# Mutating an antibody Fv against a carrier domain-containing protein

An arginine beside a patch of hydrophobic side chains distinguished the site studied here, on a carrier domain-containing protein from *Vallitalea guaymasensis*. All structures and binding outcomes below were computed, not measured.

Target sequence: MTDNNIKEQIVNLINTVKGINLKEEDYDEHLFSSKIDLSPRDLVYVFLKIEELFKTKIPEENIINEDFITINKITEIVSSVR

Starting Fv: VH: EVQLVESGGGLIQPGGSLRLSCAASGLTPLDLLSSWVRQAPGKGLEWVSVIVFPYLSEYADSVKGRFTISRDNSKNTLYLQMNSLRAEDTAVYYCARFNNPGFSWGQGTLVTVSS VL: DIQMTQSPSSLSASVGDRVTITCQASQDINDFLNWYQQKPGKAPKLLIYDADNLKTGVPSRFSGSGSGTDFTFTISSLQPEDIATYYCQQDYSSSMTFGQGTRLEIK

Computed backbone of the complex, before any changes:
């Protein structure tokens, strides 16, 4: 699965969770920023759904390093663990 | 199933400090959200603190500035550092870890703050 | 913080009765509302999650409903082993606030 396919699925998930329509200019936006405004519970839900969707386990080091904070960074994580 | 065991409770004088531990064992998923909840004798459940991912911690107003939540991922252990303890902090303290759906709970550890 | 107001604070009923407990949130919490049972000296036990989902292994006489600010917990036919205190708990924010509890007794 290409990075673009992975990114599209992550974008669709977040769009569904927040009821929004993210554009490419938003893909480096922090998920907690006022523009996207995920709550901590939303972020936990998104994390779990990504593991389910891509049938993978995200290493804790990616969380500790704050790598799970933008669409582009999440795409990189998923690409690297698959 | 994850199993949670609290420890570190006891009797302490007002103004004292205690550190509670919550050790997780068994099949444990990544700890994304963990909380401390307390229950004073004969009273209801009161949320104390939460840690969500490594970079977000929140506290009830009654404990802000006195309590600190933390975790040690290498030991799969959640902590609550309690400083400047007061009589009203007397309670059974439970740890709870998000384990979709809902939370897994420990058995509790009693903290008594009394002269 | 999101305030959870639970009613009644205590309740006495007979075996076989239908029991209803209500919970009101101070703001819209969608369906992020859980119901717990707690027996003396024990940790709370999850019965219902996300307003109306029965936890695996919980008897079908327990149910929940509601969304937004108003939620209901029901025991369709009270059994002796249901003596406990019941709590609602919001799961919408990270603060996880609880209702004050409803103590249920058998007549």
């Amino acid at each position: 699965m290409t990075d673009n396919n992975i990114k599209e699925q992550i974008v669709n998930l977040i769009n569904t969770v927040k009821g929004i329509n993210l554009k490419e200019e938003d893909y480096d936006e922090h998920l907690f920023s006022s523009k996207i405004d995920l709550s901590p519970r939303d972020l936990v839900y998104v994390f779990l759904k990504i593991e389910e969707l891509f049938k993978t386990k995200i290493p804790e080091e990616n969380i500790i390093n704050e790598d799970f904070i933008t669409i582009n960074k999440i795409t990189e994580i998923v690409s690297s663990v698959r | 199933e994850v199993q949670l065991v609290e420890s570190g409770g006891g009797l302490i004088q007002p103004g004292g400090s205690l550190r509670l531990s919550c050790a997780a064992s068994g099949l444990t998923p990544l700890d994304l959200l963990s909380s401390w909840v307390r229950q004073a004798p004969g009273k209801g459940l009161e949320w104390v603190s939460v840690i969500v991912f490594p970079y977000l911690s929140e506290y009830a107003d009654s404990v802000k500035g006195r309590f600190t939540i933390s975790r040690d991922n290498s030991k799969n252990t959640l902590y609550l550092q309690m400083n400047s303890l007061r009589a009203e902090d007397t309670a059974v303290y439970y740890c709870a870890r998000f384990n979709n759906p809902g939370f897994s709970w420990g058995q509790g550890t009693l903290v008594t703050v009394s002269s | 913080d999101i305030q959870m107001t639970q009613s009644p604070s205590s309740l006495s009923a007979s075996v076989g009765d239908r029991v209803t407990i209500t919970c009101q949130a101070s703001q819209d919490i969608n369906d992020f509302l859980n119901w717990y049972q707690q027996k003396p000296g024990k940790a709370p036990k999850l019965l219902i999650y996300d307003a109306d989902n029965l936890k695996t292994g919980v008897p079908s006489r327990f149910s929940g409903s509601g969304s937004g600010t108003d939620f209901t917990f029901t025991i369709s036919s009270l059994q002796p082993e249901d003596i406990a205190t019941y709590y609602c708990q919001q799961d919408y924010s990270s603060s996880m606030t609880f209702g004050q509890g409803t103590r249920l007794e058998i007549k």

Binder residues carry the prefix H: (heavy chain) or L: (light chain), and unprefixed residues belong to the target. Numbering is sequential along each chain.

Initially, the light chain met Arg41, while heavy-chain loops CDR-H1 and CDR-H2 covered helical residues including Val44, Phe47 and Ile63. Each trial was compared with the parent sequence, the best design up to that point.

## Trial 1. H:L33F + L:D50W + L:D91Q

H:Leu33 grazed Val44, while L:Asp50 (CDR-L2) and L:Asp91 (CDR-L3) formed salt bridges with Arg41. Once these mutations were introduced, the Fv became a weaker predicted binder. No reliable pose emerged, but neutralizing the arginine's acidic partners was a plausible cause.

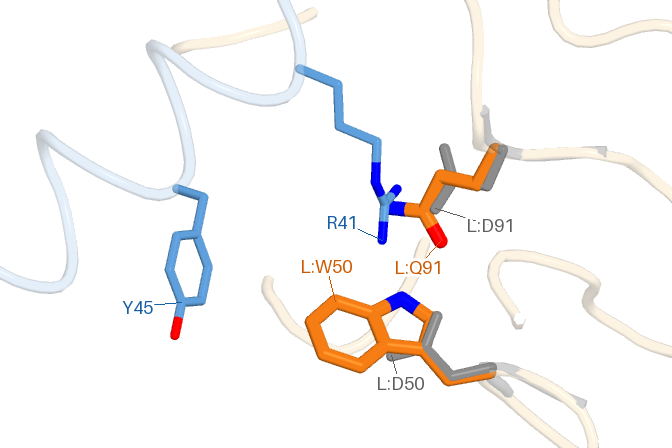
L:D50W + L:D91Q overlaid on the parent pose near Arg41 and Tyr45, with old side chains gray, new ones orange and target residues blue. Dashes in these pictures mark polar contacts in a single prediction; the description keeps to bonds found in a majority of the models.

## Trial 2. L:F32L + L:D91R

L:Phe32 (CDR-L1) brushed Arg41, the salt-bridge partner of L:Asp91. The variant was predicted to associate less readily than the parent sequence. Its placement was uncertain, although reversing the charge would be expected to repel Arg41.

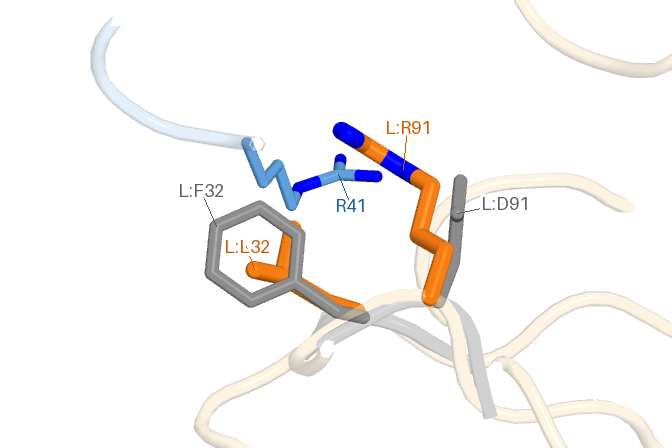
L:D91R + L:F32L overlaid on the parent pose beside Arg41.

## Trial 3. H:L30H + H:N100D

H:Leu30 (CDR-H1) lay lightly against Glu60, and H:Asn100 (CDR-H3) had no persistent contact. The modelled interface after these mutations was plausibly as stable as before. H:His30 packed on Phe47 and H:Asp100 remained unengaged; the added packing apparently counted for little.

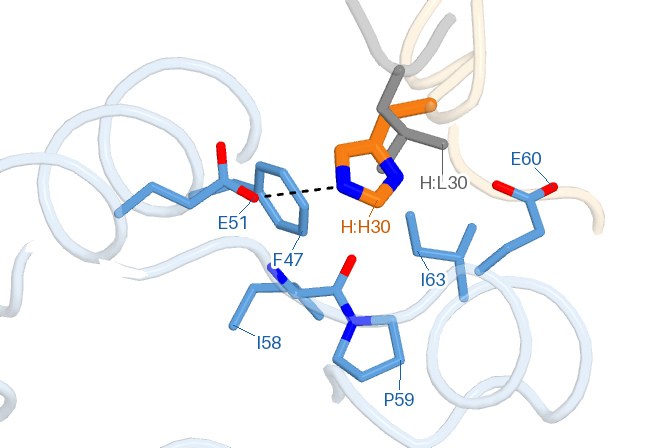
H:L30H near Phe47, Glu51, Glu60 and Ile63.

## Trial 4. H:L33A + H:F98Y + L:Y92I

H:Leu33 skimmed Val44, whereas H:Phe98 (CDR-H3) and L:Tyr92 (CDR-L3) did not consistently reach the target. Together, the mutations tended to worsen predicted binding. The complex could not be modelled with confidence, and the sparse original contacts did not explain why.

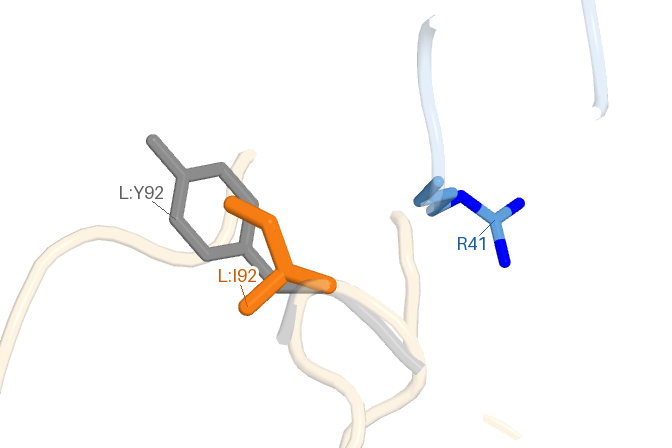
L:Y92I overlaid on the parent pose near Arg41.

## Trial 5. H:L30F + H:Y55K

H:Leu30 just reached Glu60, and H:Tyr55 (CDR-H2) rested on Glu66. These changes left the binder's computed affinity essentially unaltered. H:Phe30 packed on Glu60 and Ile63, and H:Lys55 formed a salt bridge with Glu66. Exposed ion pairs often gain little over contact with water, which may have applied here.

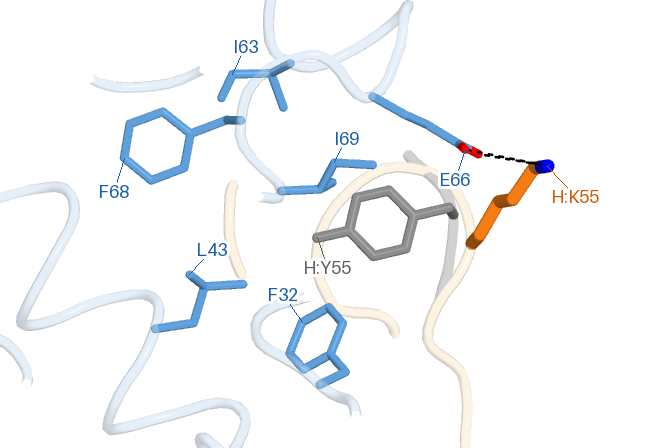
H:Y55K near Glu66, Phe68 and Ile69.

## Trial 6. H:F53G + H:P54D + L:D50T

In CDR-H2, H:Phe53 packed on Leu43, Phe47 and Ile63, and H:Pro54 on Ile63 and Ile64; L:Asp50 paired with Arg41. With all three replaced, the Fv became a weaker binder in the prediction. No dependable pose was found. Removing the ring and putting a charge beside the isoleucines probably undermined the hydrophobic contact.

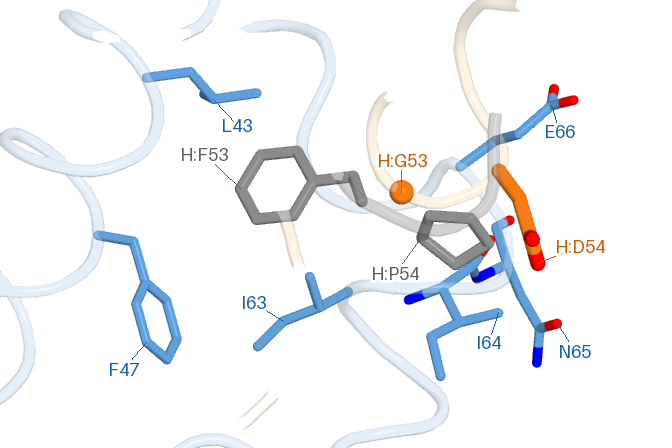
H:P54D + H:F53G near Leu43, Phe47, Ile63 and Ile64.

## Trial 7. H:L30N + H:V52Q + H:Y55N

H:Leu30 grazed Glu60, H:Val52 (CDR-H2) packed on Pro40, and H:Tyr55 lay against Glu66. This variant was expected to bind less readily than the parent sequence. Its binding mode was unresolved. Polar amides may have suited the largely nonpolar surface poorly, but no single mutation could be blamed.

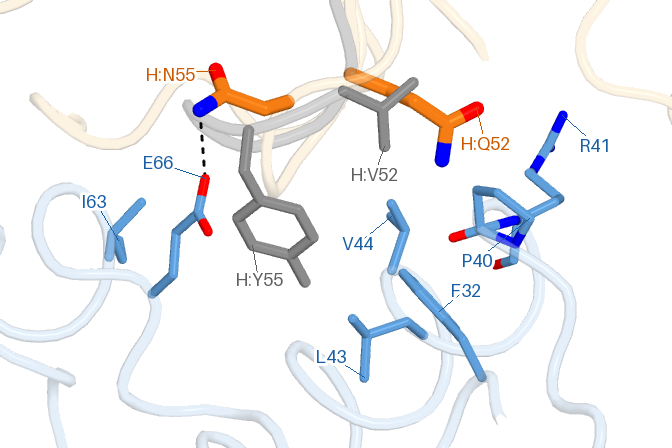
H:V52Q + H:Y55N near Pro40, Leu43 and Glu66.

## Trial 8. L:F32W + L:D50S

L:Phe32 touched Arg41 lightly, and L:Asp50 paired with its charge. The predicted interface was about as stable as before. L:Ser50 lost the contact, but L:Trp32 packed on Arg41, H:Leu33 on Val44 and H:Tyr55 on Ile69. This packing may have offset the lost salt bridge, with L:Asp91 still present.

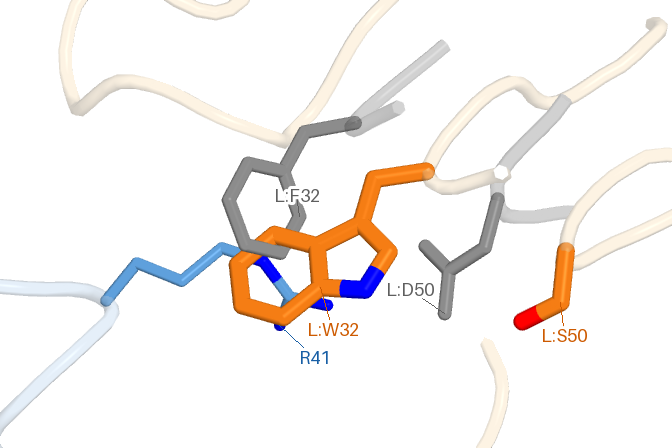
L:F32W + L:D50S beside Arg41.

## Trial 9. H:L30N + L:D91Y

H:Leu30 made glancing contact with Glu60, while L:Asp91 packed against Arg41 and balanced its charge. The pair of mutations tended to weaken modelled binding. No trustworthy pose resulted. Losing L:Asp91 again seemed a likely cause, although H:L30N had also appeared in an earlier weakened variant.

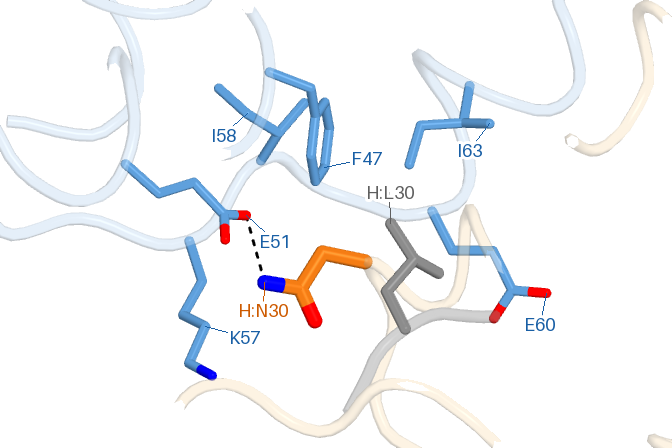
H:L30N near Phe47, Glu60 and Ile63.

## Trial 10. H:L30Y + H:Y55R

H:Leu30 bordered Glu60, and H:Tyr55 packed on Glu66. Within the binder, these changes did not appreciably alter predicted affinity. H:Tyr30 packed on Glu60 and Ile63, and H:Arg55 formed a salt bridge with Glu66. As in trial 5, a ring at one position and a cation at the other apparently brought no net benefit.

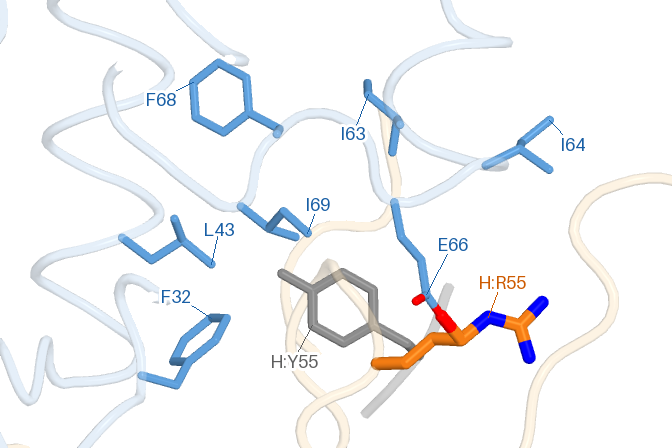
H:Y55R near Glu66, Phe68 and Ile69.

## Trial 11. H:L32V + H:L33Y + H:P54I

H:Leu32 (CDR-H1) packed on Val44 and Leu48, H:Leu33 brushed Val44, and H:Pro54 met Ile63 and Ile64. Once mutated, the Fv was predicted to be neither tighter nor weaker. H:Val32 contacted Val44 and Phe47, H:Tyr33 packed on Val44, and H:Ile54 disengaged. Hydrophobic gains and losses seemed to cancel.

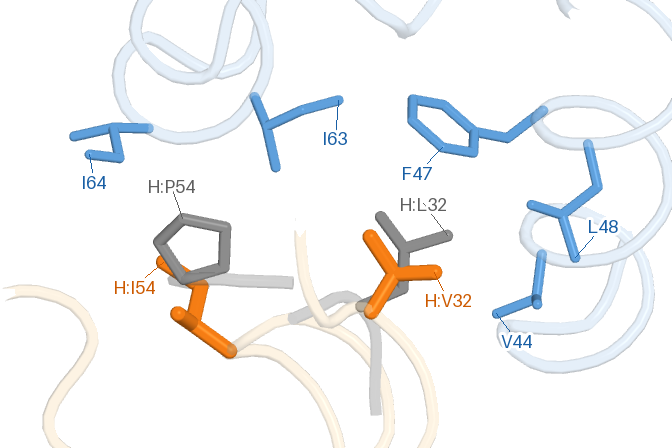
H:P54I + H:L32V near Val44, Phe47, Leu48, Ile63 and Ile64.

## Trial 12. H:L32N + H:F53S

H:Leu32 covered Val44 and Leu48, and H:Phe53 covered Leu43, Phe47 and Ile63. The variant was computed to associate less readily than the parent sequence. It had no well-defined pose, probably because these small polar side chains could not shield the hydrophobic patch from water.

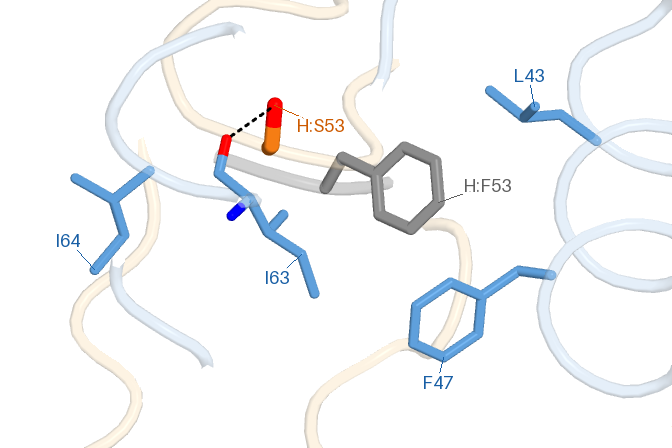
H:F53S near Leu43, Phe47, Ile63 and Ile64.

## Trial 13. H:L32V + H:N100R

H:Leu32 rested on Val44 and Leu48, while H:Asn100 lacked a regular partner. The modelled interface was plausibly less stable afterwards, and no reliable pose was obtained. Since H:Val32 had been tolerated in trial 11, either the new arginine was unfavorable or the valine depended on its earlier companion mutations.

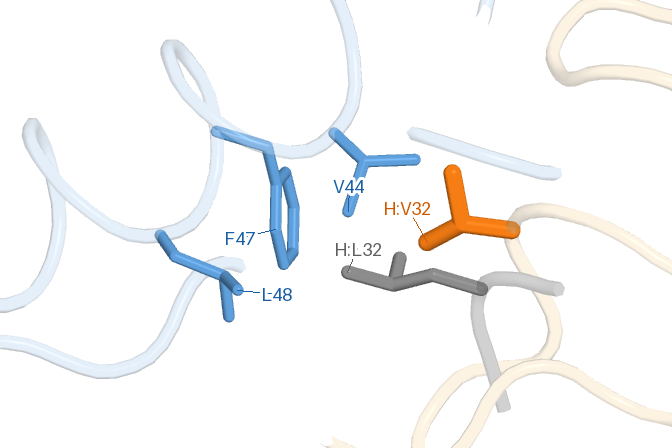
H:L32V near Val44, Phe47 and Leu48.

## Trial 14. H:P54A + L:F32E

H:Pro54 packed on Ile63 and Ile64, and L:Phe32 grazed Arg41. Together, these mutations tended to improve predicted binding, and the variant became the parent sequence.

H:Ala54 formed a backbone-to-backbone hydrogen bond with Ile63, and H:Tyr55 gained a hydrogen bond to the Phe68 backbone. L:Glu32 packed on Arg41, though close to the like-charged Asp42. Proline lacks a backbone NH, so replacing it may have helped; aspartate and isoleucine had brought no gain, suggesting that the side chain also mattered. Neither mutation was tested alone.

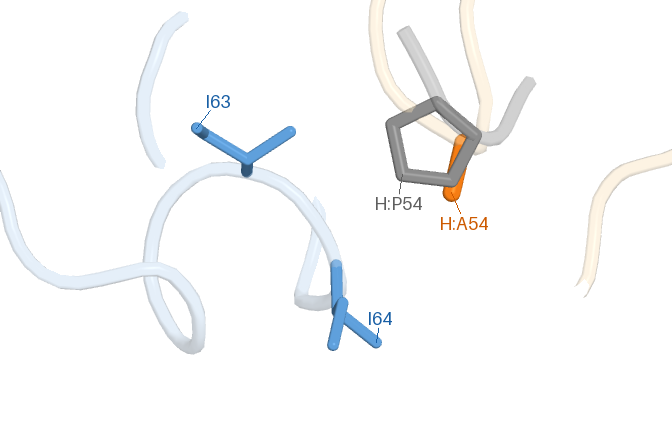
H:P54A beside Ile63 and Ile64.

## Trial 15. H:L56I + H:S57A

In CDR-H2, H:Leu56 now packed on the target's His30, Phe32 and Ile69, and H:Ser57 brushed Phe32. The changes increased the binder's computed affinity and were carried forward.

The pose shifted, leaving H:Ile56 on Phe32 and Pro40 and H:Ala57 without a lasting contact. H:Leu30 gained packing on Phe47, H:Phe53 on Val44 and H:Asn73 on Ile64, while the H:Ala54 hydrogen bond and some other packing were lost. The benefit may have come from reseating the whole interface.

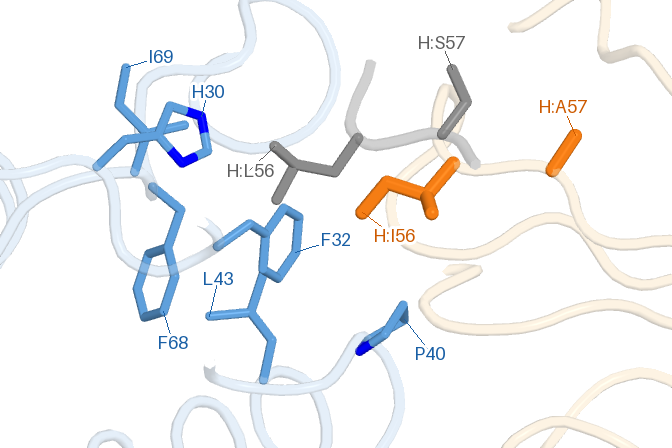
H:L56I + H:S57A near the target's His30, Phe32, Pro40 and Ile69.

## Trial 16. H:L30R + L:S93G + L:S94H

H:Leu30 packed on Phe47 and Glu60. In CDR-L3, L:Ser93 skimmed Arg41, and L:Ser94 skimmed Pro40 and Arg41. Once these mutations were introduced, the Fv became a far tighter predicted binder and the new parent sequence.

H:Arg30 kept the Phe47 packing and added a salt bridge with Glu51 and a hydrogen bond to the Ile58 backbone, despite nearby Lys57. L:His94 packed on the target's Phe32 and Ser39 and hydrogen-bonded to Asp37 and the Leu38 backbone; L:Gly93 made only faint contact. The pose shifted again, restoring the H:Ala54 hydrogen bond. Combining packing with polar bonds probably suited these borders of the patch, although the individual contributions were not separated.

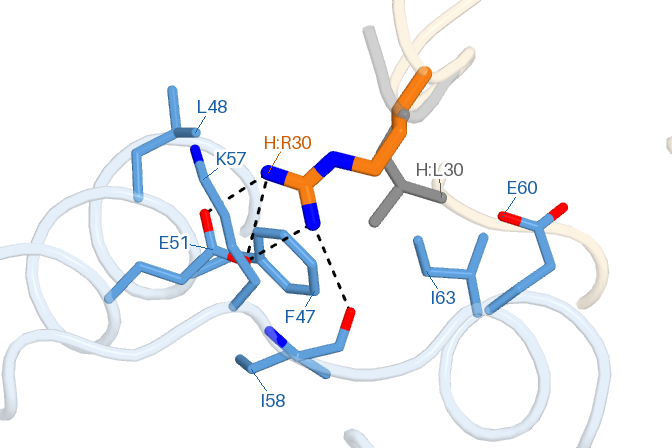
H:L30R near Phe47, Glu51, Lys57 and Ile58.

## Trial 17. H:D31A + H:E58D

H:Asp31 (CDR-H1) lightly touched Ile63, and H:Glu58 (CDR-H2) packed on the target's Phe32. The variant was predicted to associate about as readily as the parent sequence, which was retained. Both new residues kept those contacts. In the framework, H:Arg71 gained a salt bridge with Glu60 as H:Asn73 lost its hydrogen bond there, plausibly an even exchange.

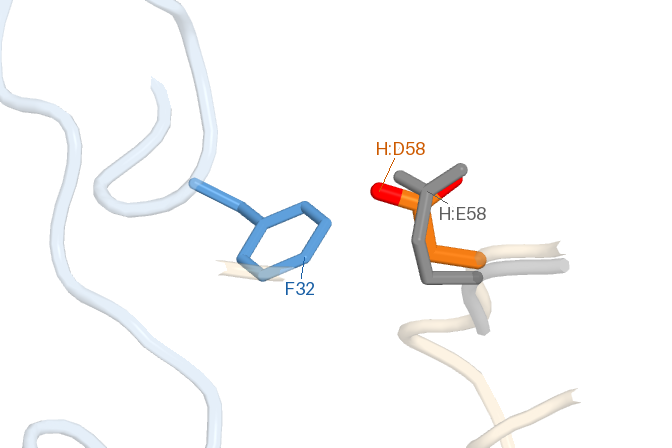
H:E58D beside the target's Phe32.

## The final design and the preferences of the site

The best design, from trial 16, carried H:L30R + H:P54A + H:L56I + H:S57A + L:F32E + L:S93G + L:S94H. It had a confidently modelled interface and was predicted to bind far better than the starting Fv.

Final Fv: VH: EVQLVESGGGLIQPGGSLRLSCAASGLTPRDLLSSWVRQAPGKGLEWVSVIVFAYIAEYADSVKGRFTISRDNSKNTLYLQMNSLRAEDTAVYYCARFNNPGFSWGQGTLVTVSS VL: DIQMTQSPSSLSASVGDRVTITCQASQDINDELNWYQQKPGKAPKLLIYDADNLKTGVPSRFSGSGSGTDFTFTISSLQPEDIATYYCQQDYGHSMTFGQGTRLEIK

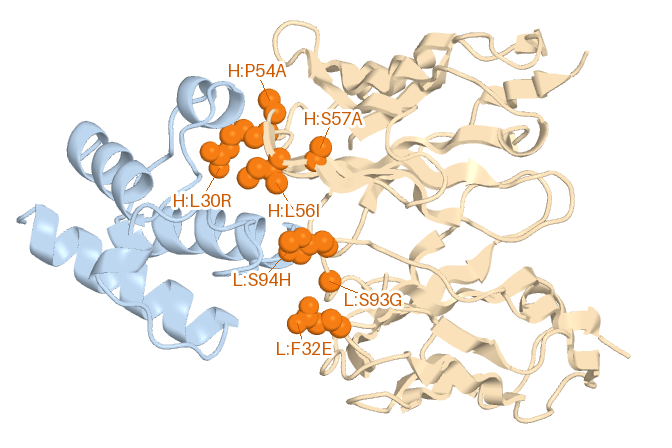
The final complex, with the target pale blue, the binder pale orange and side chains differing from the start shown as orange spheres.

At the center, the predictions favored hydrophobic side chains over Pro40, Leu43, Val44, Phe47 and Ile63, supplied by H:Leu32, H:Val52 and the aromatic H:Phe53. Beside these, a small H:Ala54 and H:Tyr55 hydrogen-bonded to the target backbone, and the branched H:Ile56 covered the target's Phe32.

Around Arg41 they favored acidic residues: L:Glu32, L:Asp50 and L:Asp91 all formed salt bridges with it in the final model. L:Asp50 was replaceable in one combination, whereas every variant lacking L:Asp91 was predicted to be weaker. At the borders they favored side chains that both packed and made polar bonds, with H:Arg30 reaching Glu51 and L:His94 reaching Asp37.

Because mutations always came in groups, these preferences remained inferences. The predictions argued against removing or reversing the charge of L:Asp91, stripping the ring from H:Phe53, and placing polar side chains on the hydrophobic center.